# Reading the interface between a minibinder and a CBS domain-containing protein

The surface our binder covers has a hydrophobic patch along a helix, with neighbouring loops rich in acidic side chains. It belongs to a CBS domain-containing protein from the bacterial candidate phyla.

Target sequence: MKVRDIMTKDLTSIEKEISVKELIFILNSSGTTSVPVVDDEEKLIGFISESDIIKAALPGYFELLDGIAFIPDMNQLSKKLVQIEDDAIEKYMQREVVWVYDDDDDLQVADMMIRKNIRNIPVVNREGHLVGVVTRINLVQQLL

Starting minibinder, 64 residues: PTELQILYLALWRLRRRLYRLKNIPRHDGAVRDRIAYVREQIAQTKQVIAEVKRAEAEEAAAQQ

Folding the sequences together gives this model.
Amino acid sequence: MKVRDIMTKDLTSIEKEISVKELIFILNSSGTTSVPVVDDEEKLIGFISESDIIKAALPGYFELLDGIAFIPDMNQLSKKLVQIEDDAIEKYMQREVVWVYDDDDDLQVADMMIRKNIRNIPVVNREGHLVGVVTRINLVQQLL
Amino acid sequence: PTELQILYLALWRLRRRLYRLKNIPRHDGAVRDRIAYVREQIAQTKQVIAEVKRAEAEEAAAQQ
């Protein structure tokens, strides 16, 4: 089957100029943890998630230093989030986005997502326009 | 919620609507007209966002 046959078409996107605080509000209000970023022509230019925001606030959060884990408290995280809250998400979004074409083979995409532990992949047409998203649950549902 | 939060949530919903319309398998004139309408609403919402941001910047500058 093709990716277009299994992808979710119930998606949305954001612009790169939205602030961190406005994105957090939207993600919380919608129950969404990640979202594609598009330009004015609806072409995919980036991707951003909750973890990207946390990394921006606390760059050492996911690092291990010779067997010592860094575990910030929530007050420290809150103070750092306030420091960046007015920044455009363009500063923190993933620009080297992993995407697939809507005419790609679904089994090749499934293999890539499992092996690379990718939860969500944006789907584009051959012109680079965002048309869908593939999730792990989309792939699992297709196998049943 | 702030005025900007309300506007960005509206923009989020308008883009969701746009993607649903674009994924209709056949685009007759009615579907194309609905897409054009939603794109116009997106442009208008972005214009209002820019105006709110400009007003906030002018207010901040006036306090110096």
């Amino acid at each position: 089957m093709k990716v277009r046959d299994i992808m979710t078409k119930d998606l949305t996107s954001i612009e790169k100029e939205i602030s961190v605080k406005e994105l957090i509000f939207i993600l919380n209000s919608s129950g969404t943890t990640s979202v594609p970023v598009v330009d004015d022509e609806e072409k995919l230019i980036g991707f951003i998630s909750e973890s990207d925001i946390i990394k921006a606030a606390l760059p050492g959060y996911f690092e291990l230093l010779d067997g010592i884990a860094f575990i910030p408290d929530m007050n420290q995280l809150s103070k750092k989030l306030v420091q960046i809250e007015d920044d455009a998400i363009e500063k923190y979004m993933q620009r080297e986005v992993v995407w697939v074409y809507d005419d790609d083979d679904d089994l090749q995409v499934a293999d890539m997502m499992i092996r690379k532990n990718i939860r969500n992949i944006p789907v584009v047409n051959r012109e680079g326009h965002l048309v869908g998203v593939v999730t792990r649950i989309n792939l699992v549902q297709q196998l049943l | 919620p702030t005025e900007l939060q309300i506007l960005y949530l509206a923009l989020w919903r308008l883009r969701r609507r746009l993607y649903r319309l674009k994924n209709i398998p056949r685009h007759d004139g009615a579907v194309r007209d609905r897409i054009a309408y939603v794109r116009e609403q997106i442009a208008q919402t972005k214009q209002v966002i820019a105006e709110v941001k400009r007003a906030e910047a002018e207010e901040a500058a006036a306090q110096q």

The binder's first helix lies across target F25 and I26 and the loop from K9 to E15, while its second helix reaches target D40 and E42. All structures here are predictions, and every outcome is computed from them rather than measured. Each round mutates the parent, meaning the best design so far, and is compared with it.

## Round 1: L11V+K53R

What happens if a leucine in the first helix shrinks to valine and a lysine in the second becomes arginine?

The pair scores about level with the parent, which stays. Binder L11 only grazes target E15, and valine finds no lasting partner. R53 keeps the positive charge and turns a glancing contact with target E17 into a hydrogen bond to its backbone, with no evident net benefit.

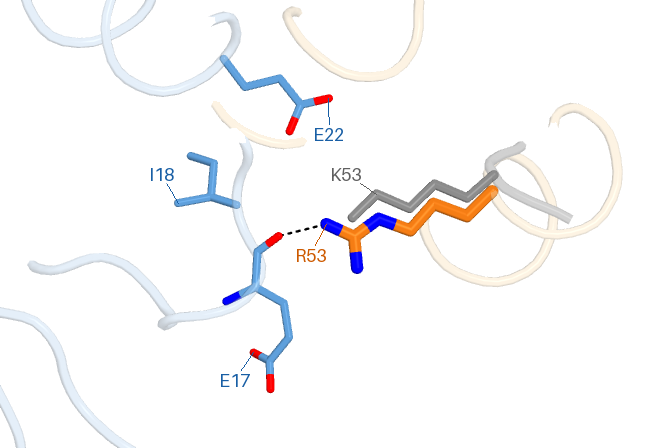
K53R near target E17, I18 and E22, with the old side chain gray, the new one orange and target residues blue. Throughout, dashed lines are the polar contacts of just the one model drawn; the description keeps to bonds found in a majority of the models.

## Round 2: Y19S

Can serine, which also carries a hydroxyl, stand in for tyrosine late in the first helix?

Y19S scores below the parent and is dropped. Tyrosine rests against target L11, T12, S13 and L130 and hydrogen bonds to S13. Serine bonds to the backbone of target K9, but of that packing it keeps only L11. A hydroxyl apparently cannot make up for the surface a ring covers.

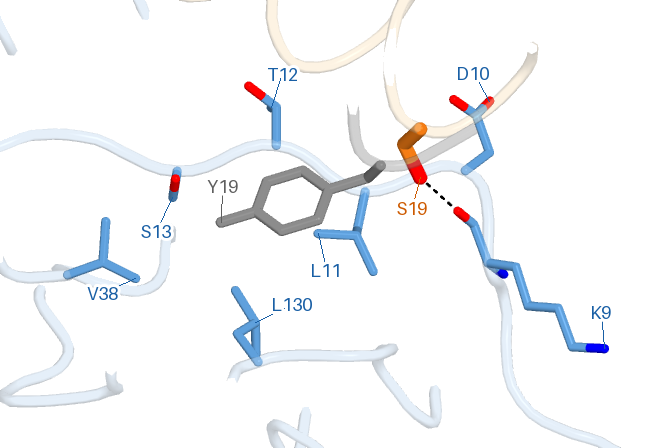
Y19S with target K9 through S13, V38 and L130.

## Round 3: L18P+K46E

How does the binder respond to a proline in its first helix and a charge reversal in its second?

It scores far below the parent, and neither mutation is kept. In the parent, L18 brushes target E42 and K46 forms a salt bridge with target D40; the variant cannot be placed reliably. Proline may disrupt the helix and glutamate may repel D40, but this round cannot separate the effects.

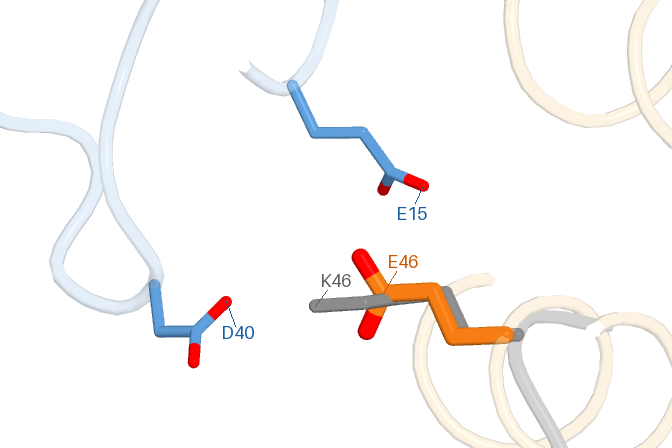
K46E near target E15 and D40, with the variant overlaid on the parent's pose.

## Round 4: N23D

What if asparagine, toward the end of the first helix, becomes the similarly shaped but negative aspartate?

The result scores below the parent, so N23 stays. Aspartate remains against target K9 and gains a salt bridge to it, but loses asparagine's hydrogen bond to the backbone of target V131. Binder Q5 also loses its bond to target E22. The cause is uncertain, but a new salt bridge evidently guarantees nothing.

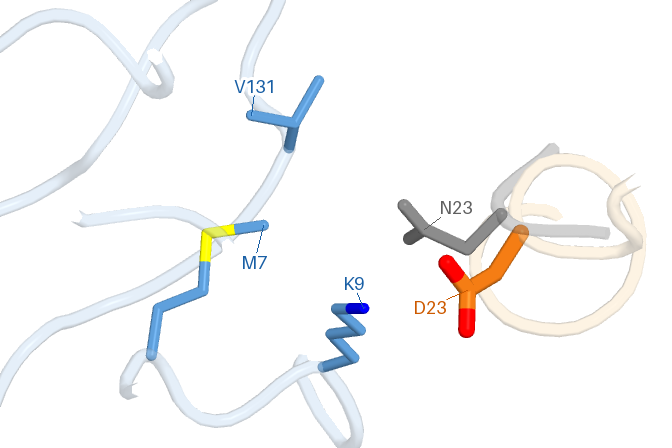
N23D beside target M7, K9 and V131.

## Round 5: K53E

Does the sign of the charge matter at position 53 of the second helix?

K53E scores below the parent and is set aside. Lysine only skims target E17, and glutamate holds no steady contact. Since arginine is tolerated in round 1, repulsion from this acidic surface is a plausible cause: charges act on each other even without touching.

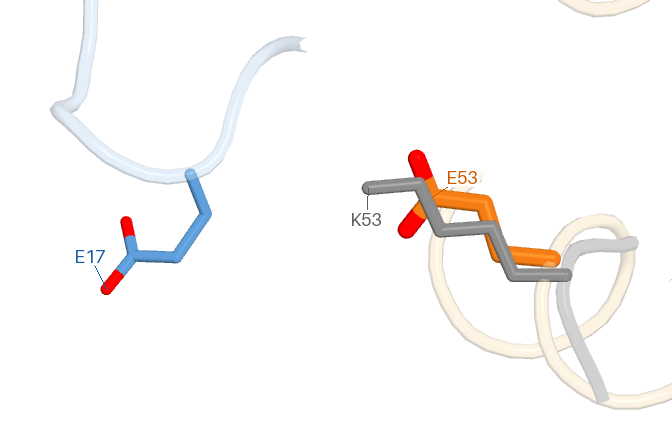
K53E beside target E17.

## Round 6: K46E

What does the second helix's K46E do without the accompanying proline?

Alone, it still scores far below the parent and is discarded. The lysine that pairs with target D40 is gone, and the prediction settles on no trustworthy arrangement. A negative charge near target D40 and E15 is probably unfavorable. This mutation could account for round 3 by itself, leaving the proline's effect unknown.

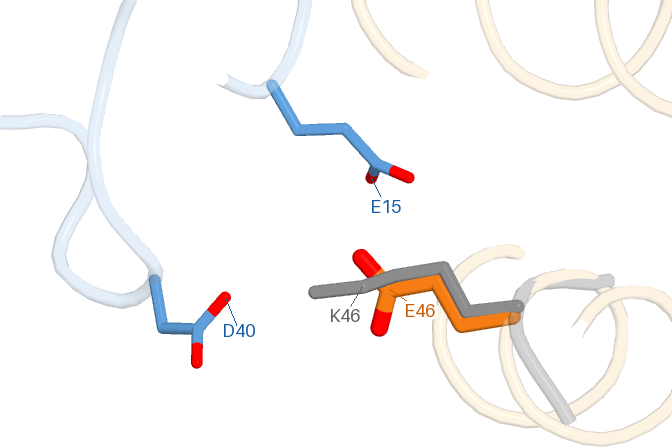
K46E superimposed on the parent's pose, with target E15 and D40.

## Round 7: L4F+K22A

Suppose the first helix gains a ring near one end and loses a lysine near the other: which way does it go?

This variant scores below the parent and is not kept. F4 lies against target E22, which leucine hardly reaches, while A22 gives up the salt bridge to target E42. Binder R39 also loses E42, though R15 picks it up. Losing positive charge may outweigh the added packing, but neither mutation is tested alone.

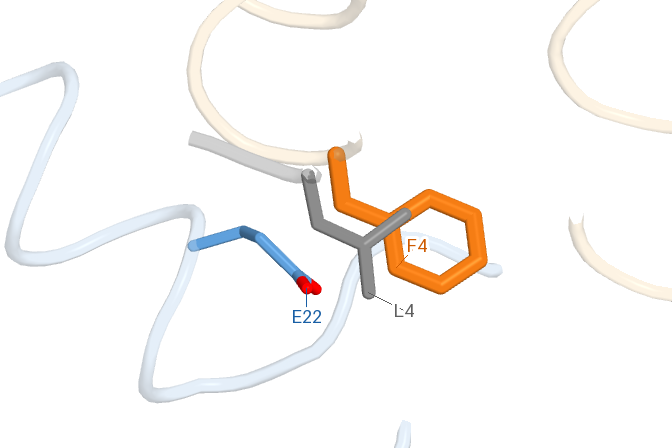
L4F next to target E22.

## Round 8: Q5M+N23G

What comes of replacing two amides in the first helix with methionine and glycine?

Together they score above the parent, and both are carried forward. Q5 touches target F25 and makes a backbone hydrogen bond to target E22; M5 instead packs along K21, E22 and F25. Binder L9 adds contacts with target I26 and S29. G23 loses the bond to target V131 and scarcely meets K9.

Methionine's flexible, nonpolar chain plausibly suits an aromatic ring and the carbon stems of charged residues, although the credit belongs to the pair.

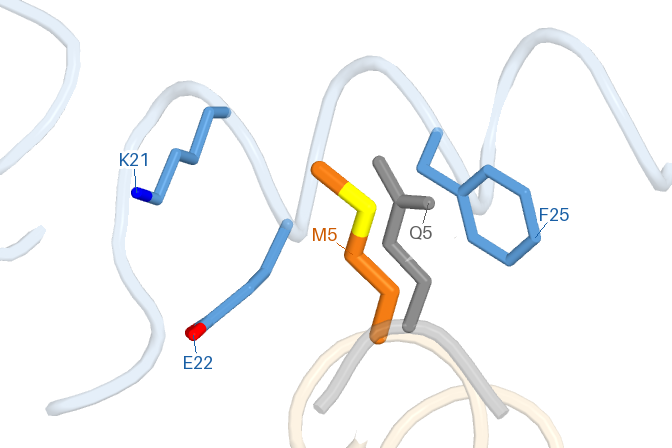
Q5M with target K21, E22 and F25.

## Round 9: Y19H+K53I

Will the new parent take a smaller, more polar ring in the first helix along with isoleucine in the second?

The combination scores far below it and is dropped. No dependable pose emerges, so we know only what is removed: tyrosine's broad contact with target L11 through S13 and L130, and a positive charge near target E17. Rounds 2 and 5 suggest that either loss could contribute.

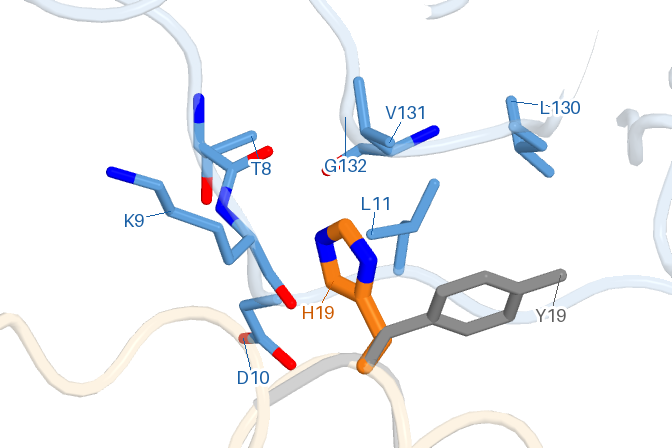
Y19H laid onto the parent's pose, among target T8 through L11 and L130 through G132.

## Round 10: W12F

What happens when the tryptophan in the middle of the first helix becomes phenylalanine?

W12F scores above the parent and joins Q5M+N23G. Phenylalanine keeps the backbone hydrogen bond to target T12 and the packing against T12, I14, I26 and S30, while letting go of T32 and V35. Binder R16 now also rests on target L11. The smaller ring may let the helix seat more comfortably; touching more residues need not mean fitting better.

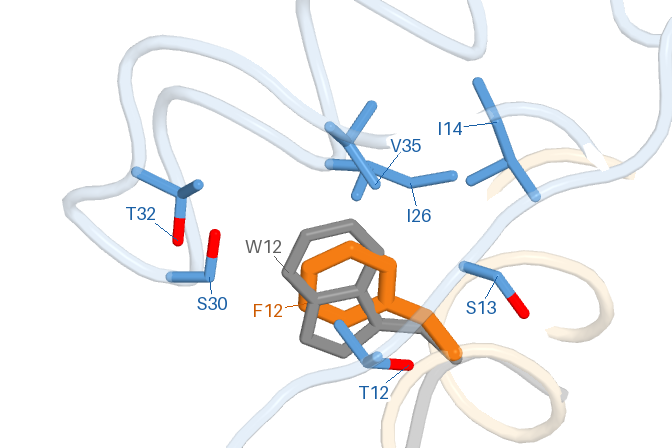
W12F among target T12, S13, I14, I26, S30, T32 and V35.

## Round 11: R15V

Can a short, branched valine replace the arginine one turn farther along?

R15V scores far below the parent, so arginine stays. In the parent it lies along target E15 and forms salt bridges with E15 and E42. Valine has neither the reach nor the charge, and favors helices less, which may explain why the binder's placement becomes uncertain.

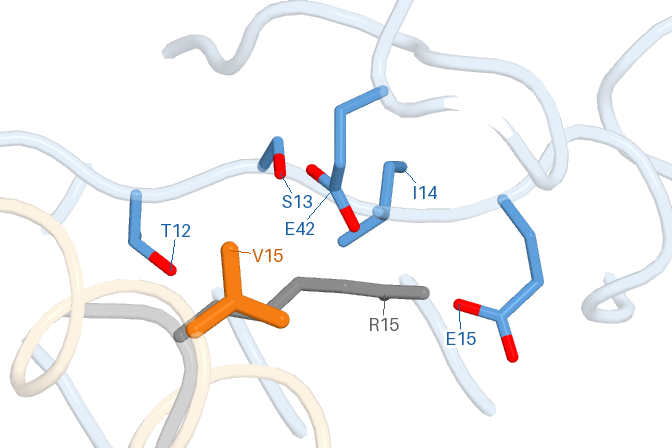
R15V overlaid on the parent's pose, with target T12 through E15 and E42.

## Round 12: R15F

Does a bulkier phenylalanine at the same position behave differently?

It too scores far below the parent and is rejected, again without a credible pose. Both a small and a large hydrophobic residue fall short, so the likely requirement is arginine's ability to pair with target E15 and E42.

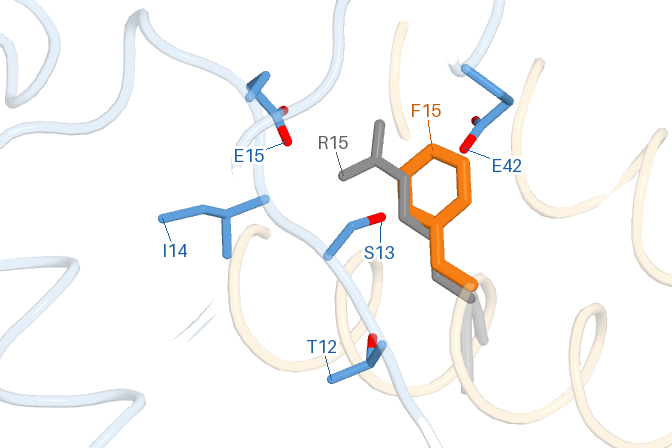
R15F placed on the parent's pose, with target T12 through E15 and E42.

## Round 13: Y19L+G23D

How do leucine and aspartate fare a turn apart, late in the first helix?

They score far below the parent, and neither is retained. L19 touches only target L11, losing tyrosine's packing with T12, S13 and L130 and its hydrogen bonds to S13 and, in this parent, E42. D23 forms a salt bridge with target K9, which glycine barely reaches. The pattern echoes rounds 2 and 4, so both mutations may share the cost.

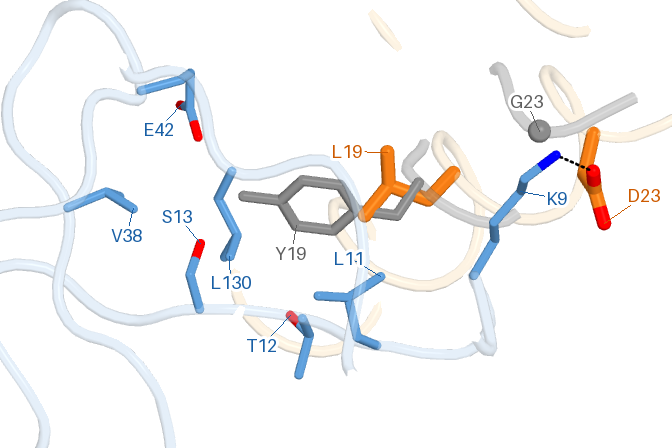
Y19L+G23D with target K9, L11, T12, S13, V38, E42 and L130.

## Round 14: K22R

Is arginine any different from lysine at position 22 of the first helix?

K22R scores on a par with the parent, which is retained. By now K22 has no stable partner on the target, and arginine restores the salt bridge to target E42. That carboxylate already engages binder R15 and Y19, so another partner may add little.

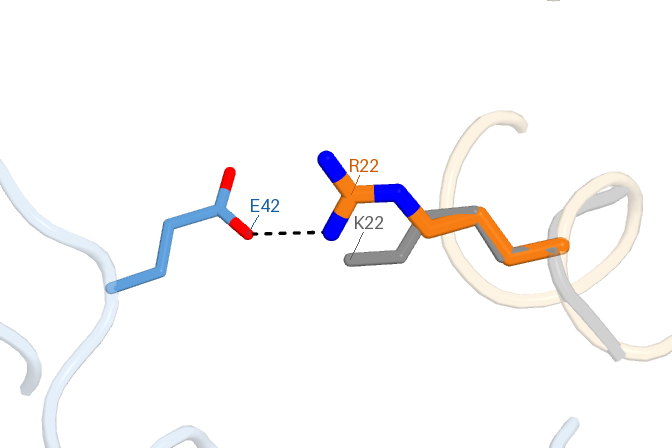
K22R beside target E42.

## Round 15: I6L

What does moving a side-chain branch do early in the first helix?

I6L scores much the same as the parent and is not adopted. Leucine settles against target F25, which isoleucine only grazes, and binder R39 regains its salt bridge to target E42. Perhaps binder P1, M5 and L9 already cover the useful part of that ring.

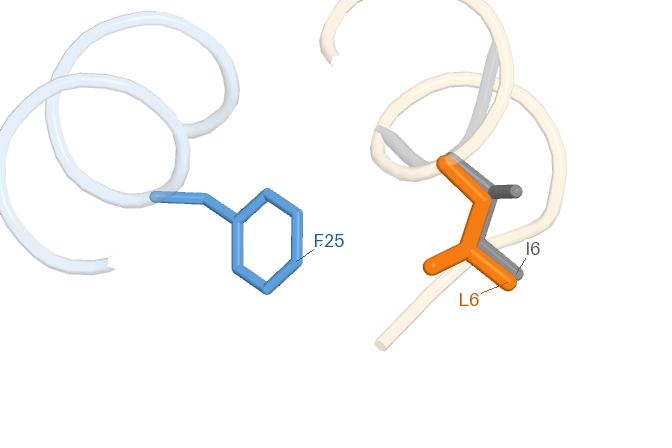
I6L beside target F25.

## Round 16: P1T

And if the proline in the loop before the first helix becomes threonine?

The design scores far below the parent, so proline remains. P1 sits against target F25, whereas threonine leaves it and only brushes target E22. Proline's rigid, nonpolar ring may suit that aromatic surface, though this local change hardly explains so large a drop.

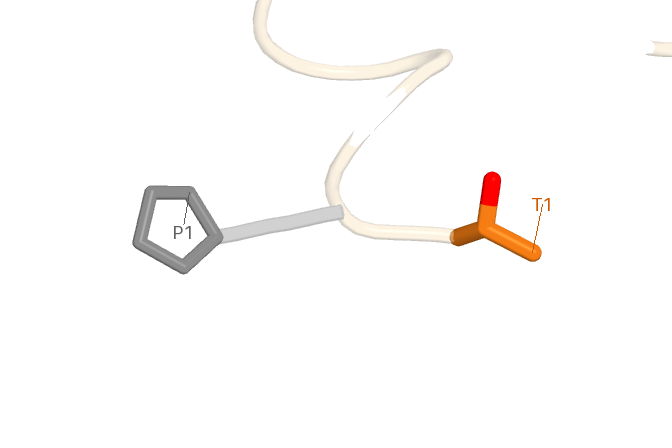
P1T, with the parent binder laid onto the variant's pose.

## Round 17: L11K

What follows when the binder's L11, in the first helix, becomes a positive lysine?

L11K scores about even with the parent, which stays. A faint contact with target E15 becomes packing and a salt bridge. Binder R15 adds contacts with target S13 and I14, and R39 pairs with target E42. These gains do not explain the flat outcome, though E15 already has a partner in R15.

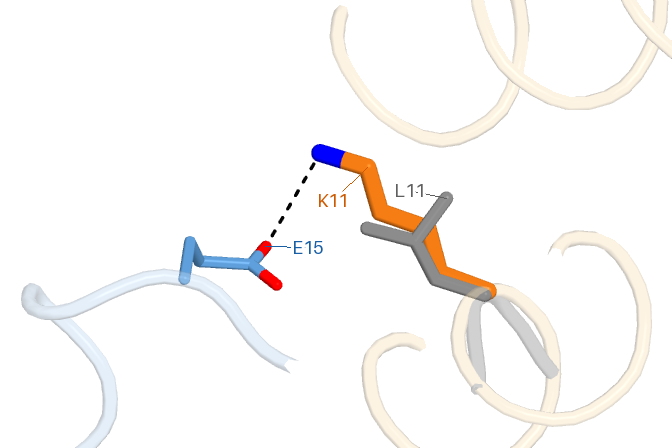
L11K beside target E15.

## The resulting design and what the target asks for

The best design overall is the one from round 10, Q5M+W12F+N23G. It scores above the start, and its interface is predicted with confidence.

Final sequence: PTELMILYLALFRLRRRLYRLKGIPRHDGAVRDRIAYVREQIAQTKQVIAEVKRAEAEEAAAQQ

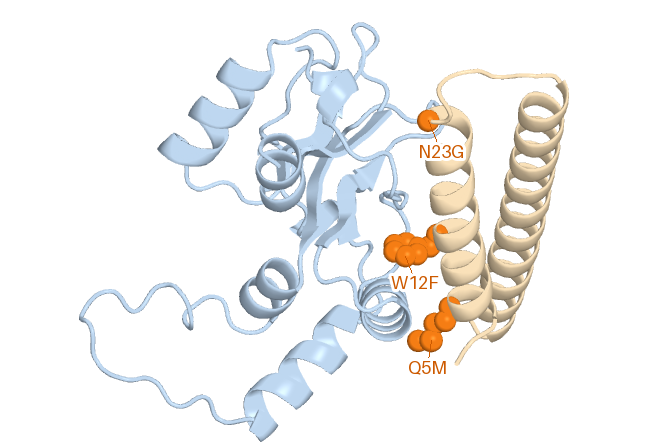
The whole final complex, with the target pale blue, the binder pale orange and side chains that differ from the start as orange spheres.

The predictions favor a binder helix that is nonpolar where it meets the target's helix. Binder P1, M5 and L9 gather around target F25, Y8 lies against target I18 and E22, and position 12 fits among target T12, I14, I26 and S30, where phenylalanine is preferred to tryptophan. Methionine at 5 and glycine at 23 are supported only as a pair.

Along the acidic loops, they favor long positive side chains and a broad, hydrogen-bonding ring. Binder R15 bridges target E15 and E42, and Y19 covers target L11 through S13 and L130. Binder R16 and R20 pair with target D10, although, like Y8 and L9, they are never mutated.

For predicted binding, avoid glutamate at binder positions 46 and 53, aspartate at 23, hydrophobic replacements for R15, a smaller residue in place of Y19, and threonine in place of P1. Extra contacts to target residues that are already engaged, as with K22R, I6L and L11K, are tolerated but bring no clear computed gain.